# Designing a minibinder against precorrin-2 dehydrogenase

The target, precorrin-2 dehydrogenase from Bacillota (possibly a single domain of it): MKTEKKLFPLYTDLTQKKAVVIGGGKIAARRIKSLLGFIGELVVIAPDVQPEIRELAKSGELVWKQKRYEREDLYDADLALAATDDRAVNEDIYSACKCLGILVNTASDQNKCDFHFPGIICYEGVVIGFNAAGRDHKKTRQMREKVEEFLNTPGGME

The starting binder, 75 residues long: MRELVLVEEGGRYKIYRFNGIIYAYIKKDGEYFIIALMSEKYPYNPNKKYNSEEEIKEFERLEELLKKIIEVLLS

The two are predicted to dock like this:
Amino acid sequence: MKTEKKLFPLYTDLTQKKAVVIGGGKIAARRIKSLLGFIGELVVIAPDVQPEIRELAKSGELVWKQKRYEREDLYDADLALAATDDRAVNEDIYSACKCLGILVNTASDQNKCDFHFPGIICYEGVVIGFNAAGRDHKKTRQMREKVEEFLNTPGGME
Amino acid sequence: MRELVLVEEGGRYKIYRFNGIIYAYIKKDGEYFIIALMSEKYPYNPNKKYNSEEEIKEFERLEELLKKIIEVLLS
């Protein structure tokens, strides 16, 4: 009998950790938003980035290195996101991270991820994480949005 | 000592406690969803026992919040 892969949800203290995001597109921007407020240091490596990433770099909330990926960019990372539009580059980043012992999320391949991004709500001092065990990102987002609407409705907790 | 403690079980959900985190596993529309709640006041610590009156009250608040969320999701 085949055993299905199981994911165990963890809360992790990232306040003293460095994340390196390789890629500057829409997927990178979404993941960056998920990490901001939790991660100690965030560096984005890409020749060009979405406007919201550019604004975050200007405000000092992350560091944007305007260049193409090089393996040395990973050397001091605690976790990495491979989110370029080039699958072969993303696989090279994954392989480098495995050799270096860096936790990696590969945006182009769910099977090459050491961790996943949950839906997140911060409400009255509680960090609430959501994940669909079937890895349906749309359903995870829909669930988060429904709960967030409830929590923001006056009298909803009554 | 760390262990996953079953807190409550309904027909379509189970609620567990694990080292200051409250978890729900929910079945909806043939799929399983995982919800986790952690208080920023008493964050996860694998070496800590959470047994003061203040900590217990906070975890009860999280459990009540989680039950409301489950009701919304299963409605």
């Amino acid at each position: 009998m085949k055993t299905e892969k199981k994911l165990f949800p963890l809360y992790t203290d990232l306040t003293q950790k460095k994340a390196v995001v390789i890629g500057g597109g829409k997927i990178a921007a979404r993941r960056i938003k998920s990490l901001l407020g939790f991660i100690g240091e965030l560096v984005v490596i890409a020749p060009d980035v979405q406007p919201e990433i550019r604004e975050l770099a200007k405000s000092g909330e992350l560091v944007w290195k305007q260049k193409r990926y090089e393996r040395e960019d990973l050397y001091d990372a605690d976790l990495a996101l491979a989110a370029t539009d080039d699958r072969a580059v993303n696989e090279d980043i994954y392989s480098a991270c495995k050799c270096l012992g860096i936790l990696v999320n590969t945006a182009s391949d769910q099977n090459k991820c050491d961790f996943h991004f949950p839906g997140i709500i911060c409400y009255e001092g509680v960090v609430i994480g959501f994940n669909a065990a079937g890895r349906d990102h749309k359903k995870t987002r829909q669930m988060r949005e429904k709960v967030e609407e409830f929590l923001n409705t006056p009298g909803g907790m009554e | 000592m760390r262990e996953l403690v079953l807190v409550e079980e309904g027909g379509r959900y189970k609620i567990y406690r694990f080292n200051g985190i409250i978890y729900a596993y929910i079945k909806k529309d043939g799929e399983y969803f995982i919800i986790a709640l952690m208080s920023e006041k008493y964050p996860y610590n694998p070496n800590k026992k959470y047994n003061s009156e203040e900590e217990i009250k906070e975890f009860e608040r999280l459990e009540e919040l989680l039950k409301k969320i489950i009701e919304v999701l299963l409605s």

The site centers on a target strand running from Val126 to Asn131. The binder's fourth strand pairs with it through backbone hydrogen bonds. On one side, the binder's sheet meets the target's Phe8–Tyr11 loop. On the other, the binder's helix lies against a largely nonpolar surface that includes target Met143, Val147 and Phe150.

Every structure and every effect on binding described here is computed, not measured. Each variant is made from the best design so far, called the parent, and compared with it.

## The pairing strand and the helix beside it

Could changing Tyr32 to Lys and Tyr44 to Phe cost the binder some of its grip?

Prediction: No, the grip tightens, and this variant becomes the parent. Binder position 32, on the pairing strand, keeps its backbone hydrogen bond to target Ala133. In a binder loop, Tyr44 only grazes target Tyr11, and Phe44 has no lasting contact. These contacts do not explain the gain, and neither change can be credited alone.

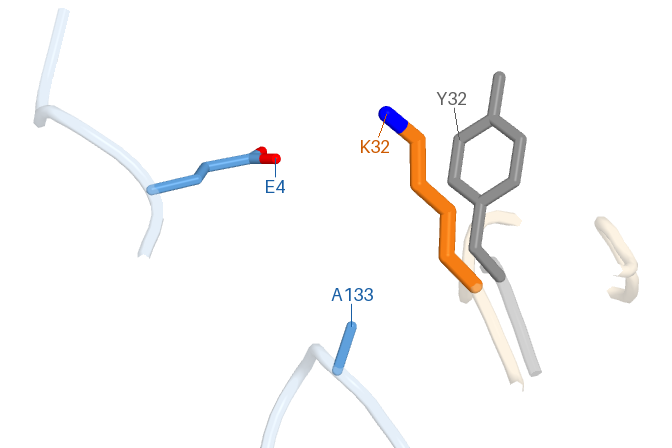
Tyr32 to Lys near target Glu4 and Ala133, with the old side chain gray, the new one orange and target residues blue. Throughout, dashed lines are the polar contacts of just the one model drawn; the text follows the consensus of the predictions, so the two can differ.

What is your best estimate of how Phe33 to Asn with Leu65 to Phe affects binding?

Prediction: It weakens binding greatly, so the parent stays. On the pairing strand, Phe33 rests against target Ala132 and Met143, while the smaller, polar Asn reaches only Met143. In the helix, Phe65 keeps target Tyr123 but trades Val126 and Met157 for Ile128 and Leu151. Binder Leu37 and Arg61 also lose hydrogen bonds. Lost nonpolar cover at 33 or extra bulk at 65 could be responsible.

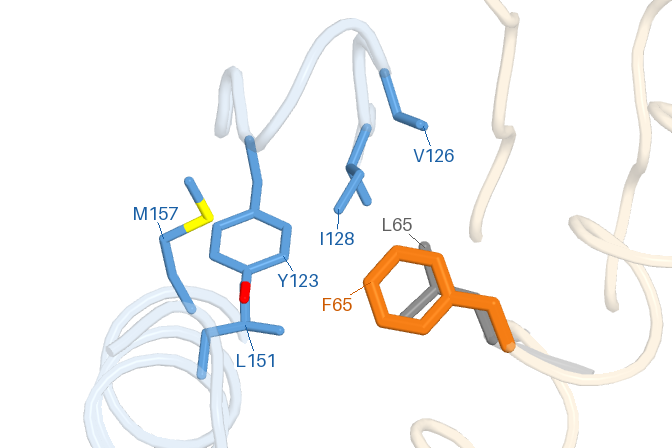
Leu65 to Phe among target Tyr123, Val126, Ile128, Leu151 and Met157.

Is the variant with Phe33 to Trp and Val72 to Ile a gain or a loss?

Prediction: Seemingly a large loss, and it is set aside. In the parent, Phe33 covers target Ala132 and Met143, and the helix's Val72 lies against target Lys146 and Phe150. The variant cannot be placed reliably on the target, so its contacts are unknown. Both side chains grow, which makes crowding plausible.

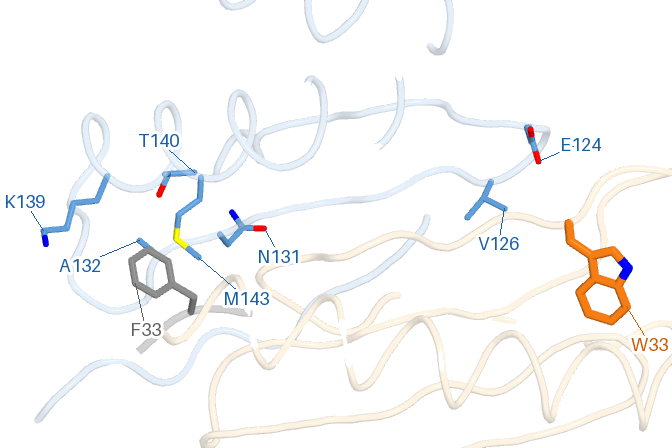
Phe33 to Trp, laid onto the parent's pose, near target Ala132, Lys139 and Met143.

Would Met38 to Leu with Leu62 to Glu tighten or loosen the grip?

Prediction: Loosen it, so neither change is kept. On the pairing strand, Leu38 retains the methionine's contact with target Tyr11 and its backbone bond to target Val127. In the helix, Leu62 sits against target Val126, but Glu62 hardly reaches it, and binder Leu65 loses that contact too. A charged side chain probably suits this nonpolar spot poorly, though the pair leaves the cause open.

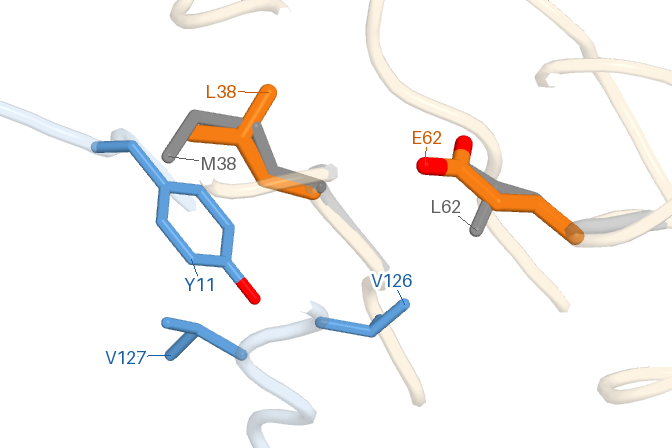
Met38 to Leu and Leu62 to Glu, with target Tyr11, Val126 and Val127.

## Along the strand and its neighbors

Could Ile34 to Ala cost the binder some grip?

Prediction: Yes, the grip loosens, and Ile34 stays. The backbone bond from this strand position to target Asn131 survives, but alanine is too short to reach target Leu7 and Pro9 as isoleucine does. Binder Glu31 also ends up near the like-charged target Asp136. This lone change suggests that side-chain packing matters here in addition to strand pairing.

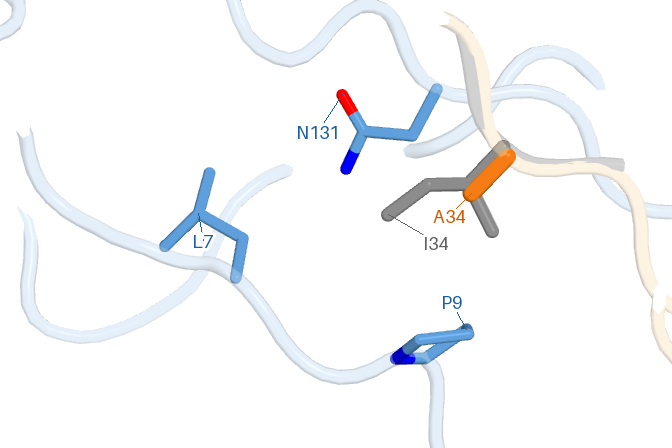
Ile34 to Ala beside target Leu7, Pro9 and Asn131.

By your estimate, does Lys32 to Phe with Arg61 to Lys strengthen, weaken or preserve binding?

Prediction: Weakens it, by this estimate, and the parent stands. Phe32 lacks the backbone bond to target Ala133 and only skims that end of the target strand. In the helix, Arg61 donates a hydrogen bond to the backbone of target Glu124, whereas Lys61 makes no lasting contact. Binder Leu65 also slips off target Tyr123 and Val126. Arginine's longer reach may help hold the helix, but the two changes are not separated.

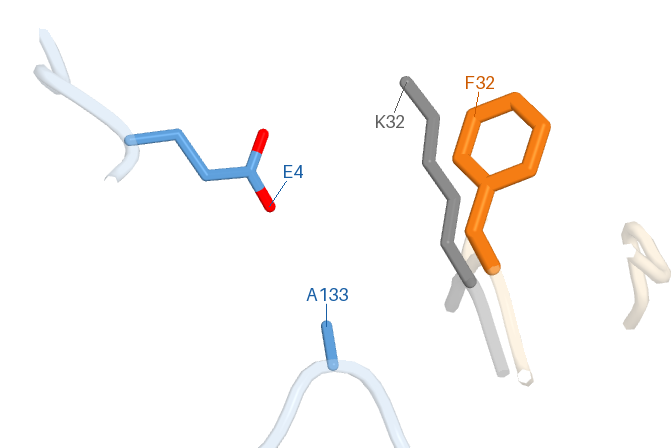
Lys32 to Phe near target Glu4 and Ala133.

Is Ile21 to Gln with Met38 to Gly a gain or a loss, in your view?

Prediction: Seemingly a wash, so the parent is unchanged. On the third strand, Gln21 lies against target Tyr11 as isoleucine does and adds a hydrogen bond to its backbone. Gly38 gives up contact with Tyr11 but stays paired with target Val127. Either the effects offset each other or the long methionine contributes little.

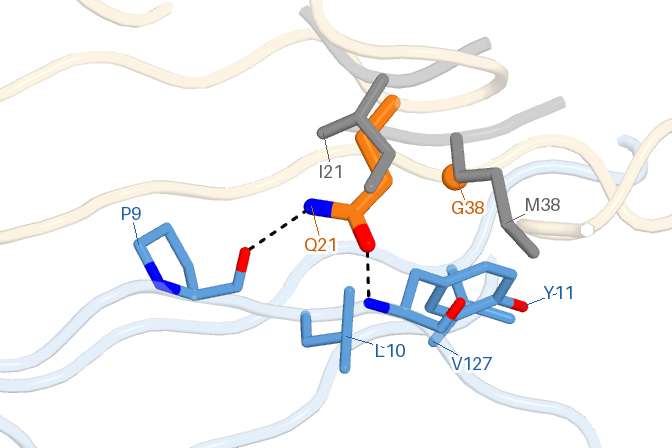
Met38 to Gly and Ile21 to Gln, with target Pro9, Leu10, Tyr11 and Val127.

Would Leu62 to Val tighten or loosen the grip?

Prediction: Neither, likely, and Leu62 stays. Both side chains reach from the binder's helix to target Val126. Alongside the earlier glutamate variant, this suggests that nonpolar character matters more here than exact size.

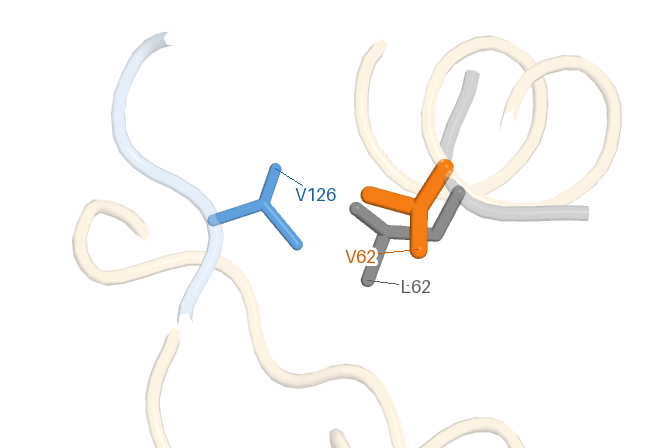
Leu62 to Val against target Val126.

Could Ile34 to Phe with Glu40 to Gly cost the binder some of its hold?

Prediction: Yes, the hold loosens, and both changes are dropped. Phe34 remains paired with target Asn131 but leaves target Leu7 and Pro9 for Ala133. In the loop after the strand, Gly40 keeps the backbone bond to target Gly125 but loses the glutamate's packing against Gly125 and Val127. Like alanine, phenylalanine misses Pro9, although the flexible glycine may share the blame.

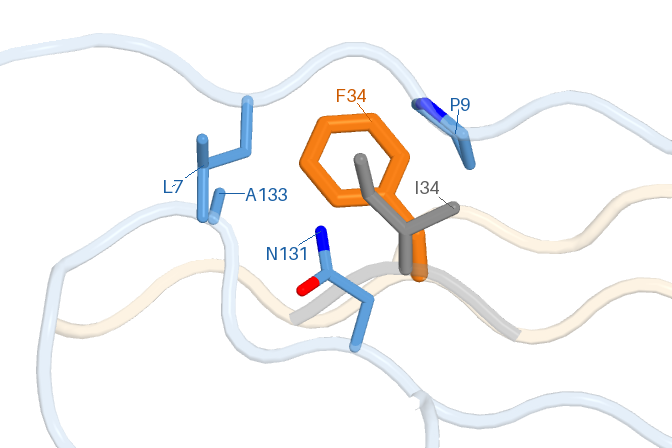
Ile34 to Phe among target Leu7, Pro9, Asn131 and Ala133.

What would you expect Ile21 to Gln with Lys32 to Ser to do to binding?

Prediction: Preserve it, by this estimate, so the parent remains. Gln21 again touches target Tyr11, this time without the hydrogen bond. Ser32 keeps the backbone bond to target Ala133. Position 21 appears to accept a polar side chain, and position 32 does not seem to need a positive charge.

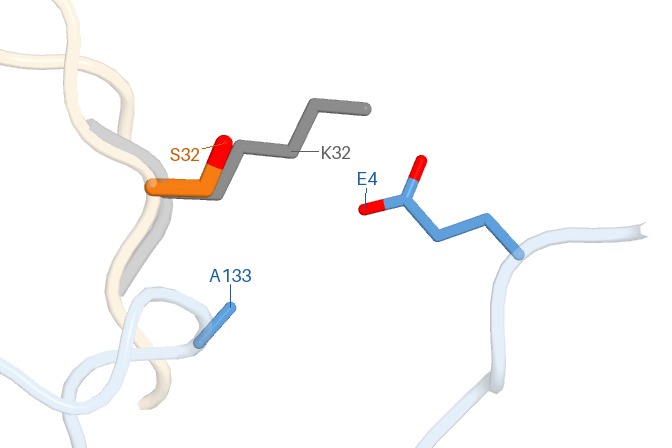
Lys32 to Ser near target Glu4 and Ala133.

Does Lys32 to Ile with Val72 to Ile count as a gain or a loss?

Prediction: Seemingly neither, and the parent is retained. Ile72 keeps the valine's packing against target Lys146 and Phe150 and its backbone hydrogen bond to Lys146. Ile32 loses the bond to target Ala133, which therefore looks dispensable. By inference, Trp33 and Lys61 are the likelier culprits in the earlier pairs that changed these positions.

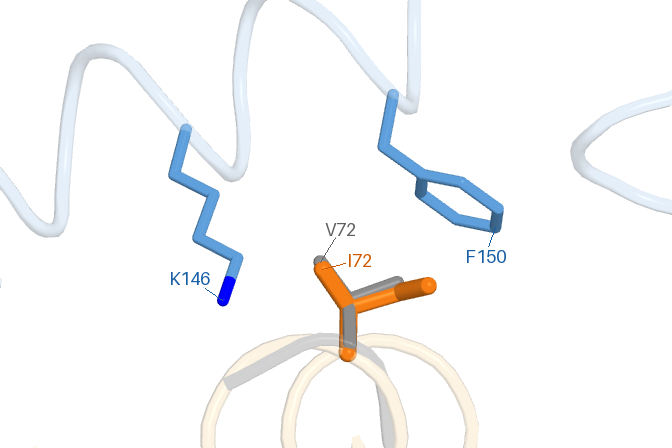
Val72 to Ile against target Lys146 and Phe150.

Would Met38 to Ser tighten or loosen the grip?

Prediction: Tighten it, making this variant the parent. Serine keeps both the contact with target Tyr11 and the backbone bond to target Val127, while binder Ile34 loses touch with target Leu7. The contacts offer no clear reason for the gain. A small side chain may fit more easily here while still reaching the tyrosine, which glycine does not.

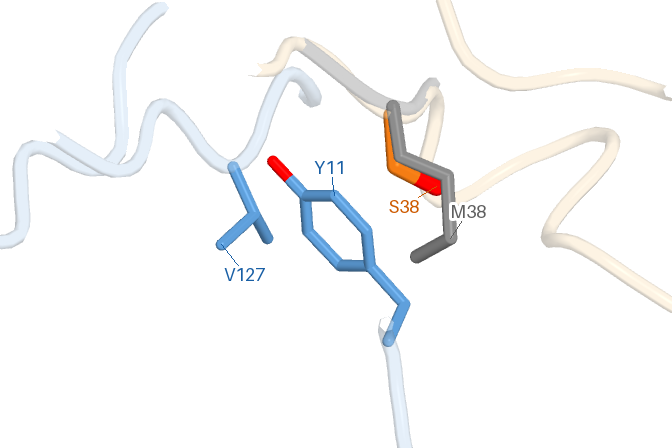
Met38 to Ser beside target Tyr11 and Val127.

## The rim of the interface

Could Tyr25 to Glu cost the binder some grip?

Prediction: No, the grip stays about as before, and so does the parent. Tyr25, on the third strand, only brushes target Phe8, and glutamate makes no lasting contact. So marginal a contact apparently adds little.

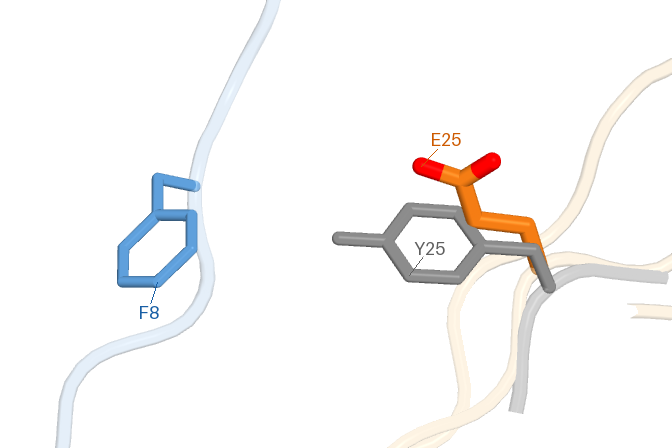
Tyr25 to Glu near target Phe8.

What is your estimate for binding after Glu64 to Lys and Lys67 to Arg?

Prediction: It strengthens, and this variant becomes the parent. Neither helix position has a lasting contact with the target, before or after. Elsewhere, binder Tyr23 gains contact with target Phe8, and binder Ile34 adds a hydrogen bond to target Asn131. The helix becomes more positive, which might affect its stability or long-range attraction, but any such explanation is tentative and applies to the pair.

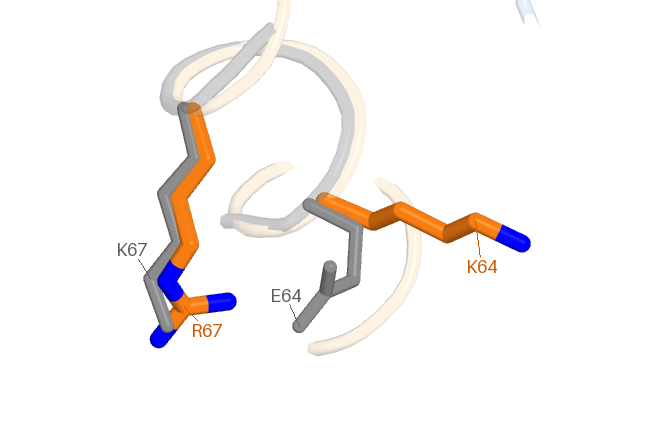
Glu64 to Lys and Lys67 to Arg, with no target residue near enough to draw.

Is Val7 to Leu a gain or a loss?

Prediction: Seemingly a loss, so Val7 stays. Neither side chain at this position on the binder's first strand engages the target, yet the newly gained contacts of binder Tyr23 and Ile34 disappear. Valine generally favors strands more than leucine does, so the effect may pass through the binder's own sheet.

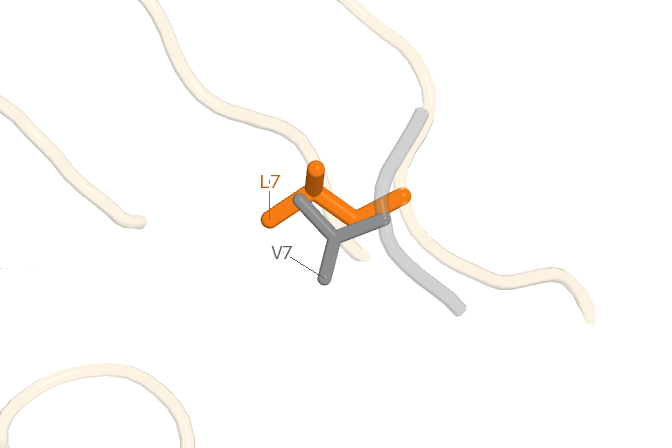
Val7 to Leu, with no target residue near enough to draw.

## The core of the interface

Would Ile35 to Tyr with Ala36 to Gln tighten or loosen the grip?

Prediction: Loosen it sharply, and the parent stays. Midway along the pairing strand, Ile35 rests on target Phe130. Ala36 nestles against target Tyr11, and its backbone bonds to both Tyr11 and target Gly129. The variant yields no trustworthy bound structure. Larger, more polar side chains may keep the strands apart, though either change could be the cause.

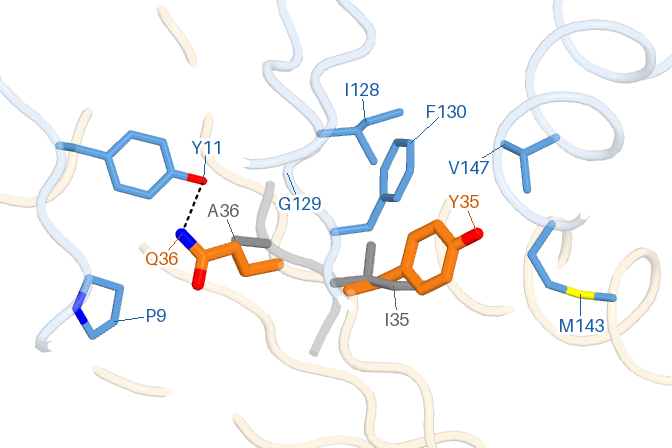
Ala36 to Gln and Ile35 to Tyr, with target Tyr11, Gly129, Phe130 and Met143.

Could Phe33 to Ile with Lys68 to Leu cost the binder some of its grip?

Prediction: Yes, a great deal, and neither change is kept. In this parent, Phe33 spans target Ala132, Lys139 and Met143, while isoleucine reaches only Met143. In the helix, Leu68 retains the lysine's contacts with target Phe150 and Met157. Binder Tyr23 and Ile34 again lose their added contacts. The missing ring is the likelier cause, suggesting that nonpolar character alone is not enough at 33.

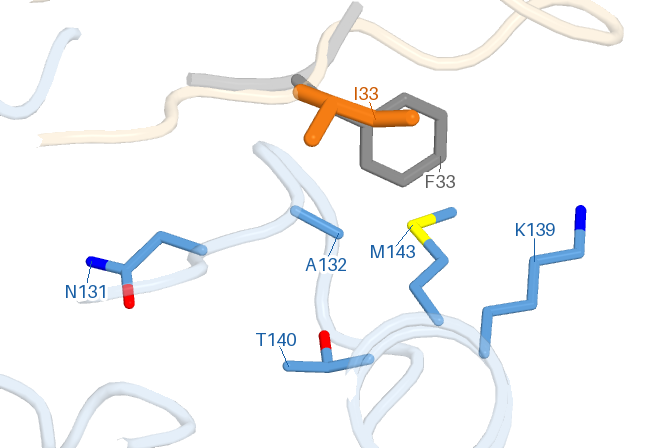
Phe33 to Ile near target Ala132, Lys139 and Met143.

## The interface as a whole

The best design carries Tyr32 to Lys, Met38 to Ser, Tyr44 to Phe, Glu64 to Lys and Lys67 to Arg. It is predicted to bind far better than the starting design, with a confidently modelled interface.

Its sequence: MRELVLVEEGGRYKIYRFNGIIYAYIKKDGEKFIIALSSEKYPFNPNKKYNSEEEIKEFERLEKLLRKIIEVLLS

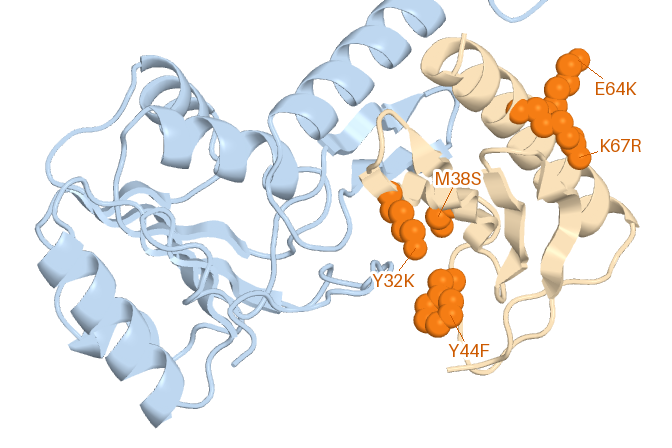
The final complex, with the target pale blue, the binder pale orange and the side chains that differ from the start as orange spheres.

What does this target want from a binder?

The predictions favor a strand whose backbone pairs with target Gly125, Val127, Gly129 and Asn131, with closely fitted side chains along it. Phenylalanine is preferred at binder position 33, over target Ala132, Lys139 and Met143. Every variant replacing it fares much worse, although each carries a second change. Ile34 suits target Pro9, Ile35 suits Phe130, and small residues, Ala36 and Ser38, suit Tyr11. Binder Tyr23 adds packing and a hydrogen bond on the same target loop.

On the helix, the predictions favor leucine or valine at 62 against target Val126, Leu65 beside it, and Arg61 reaching the backbone of target Glu124. Ile69, Val72 and Leu73 cover the target's nonpolar helix face, though 69 and 73 are untested. Binder positions 21, 25 and 32 look permissive, and Lys64 with Arg67 is favored despite lying off the contact surface.

The predictions argue against shrinking binder Ile34 or replacing Val7 with leucine. With less certainty, since these changes come in pairs, they also argue against replacing Phe33, enlarging positions 34 to 36 or 65, shortening Arg61, and putting a negative charge at 62.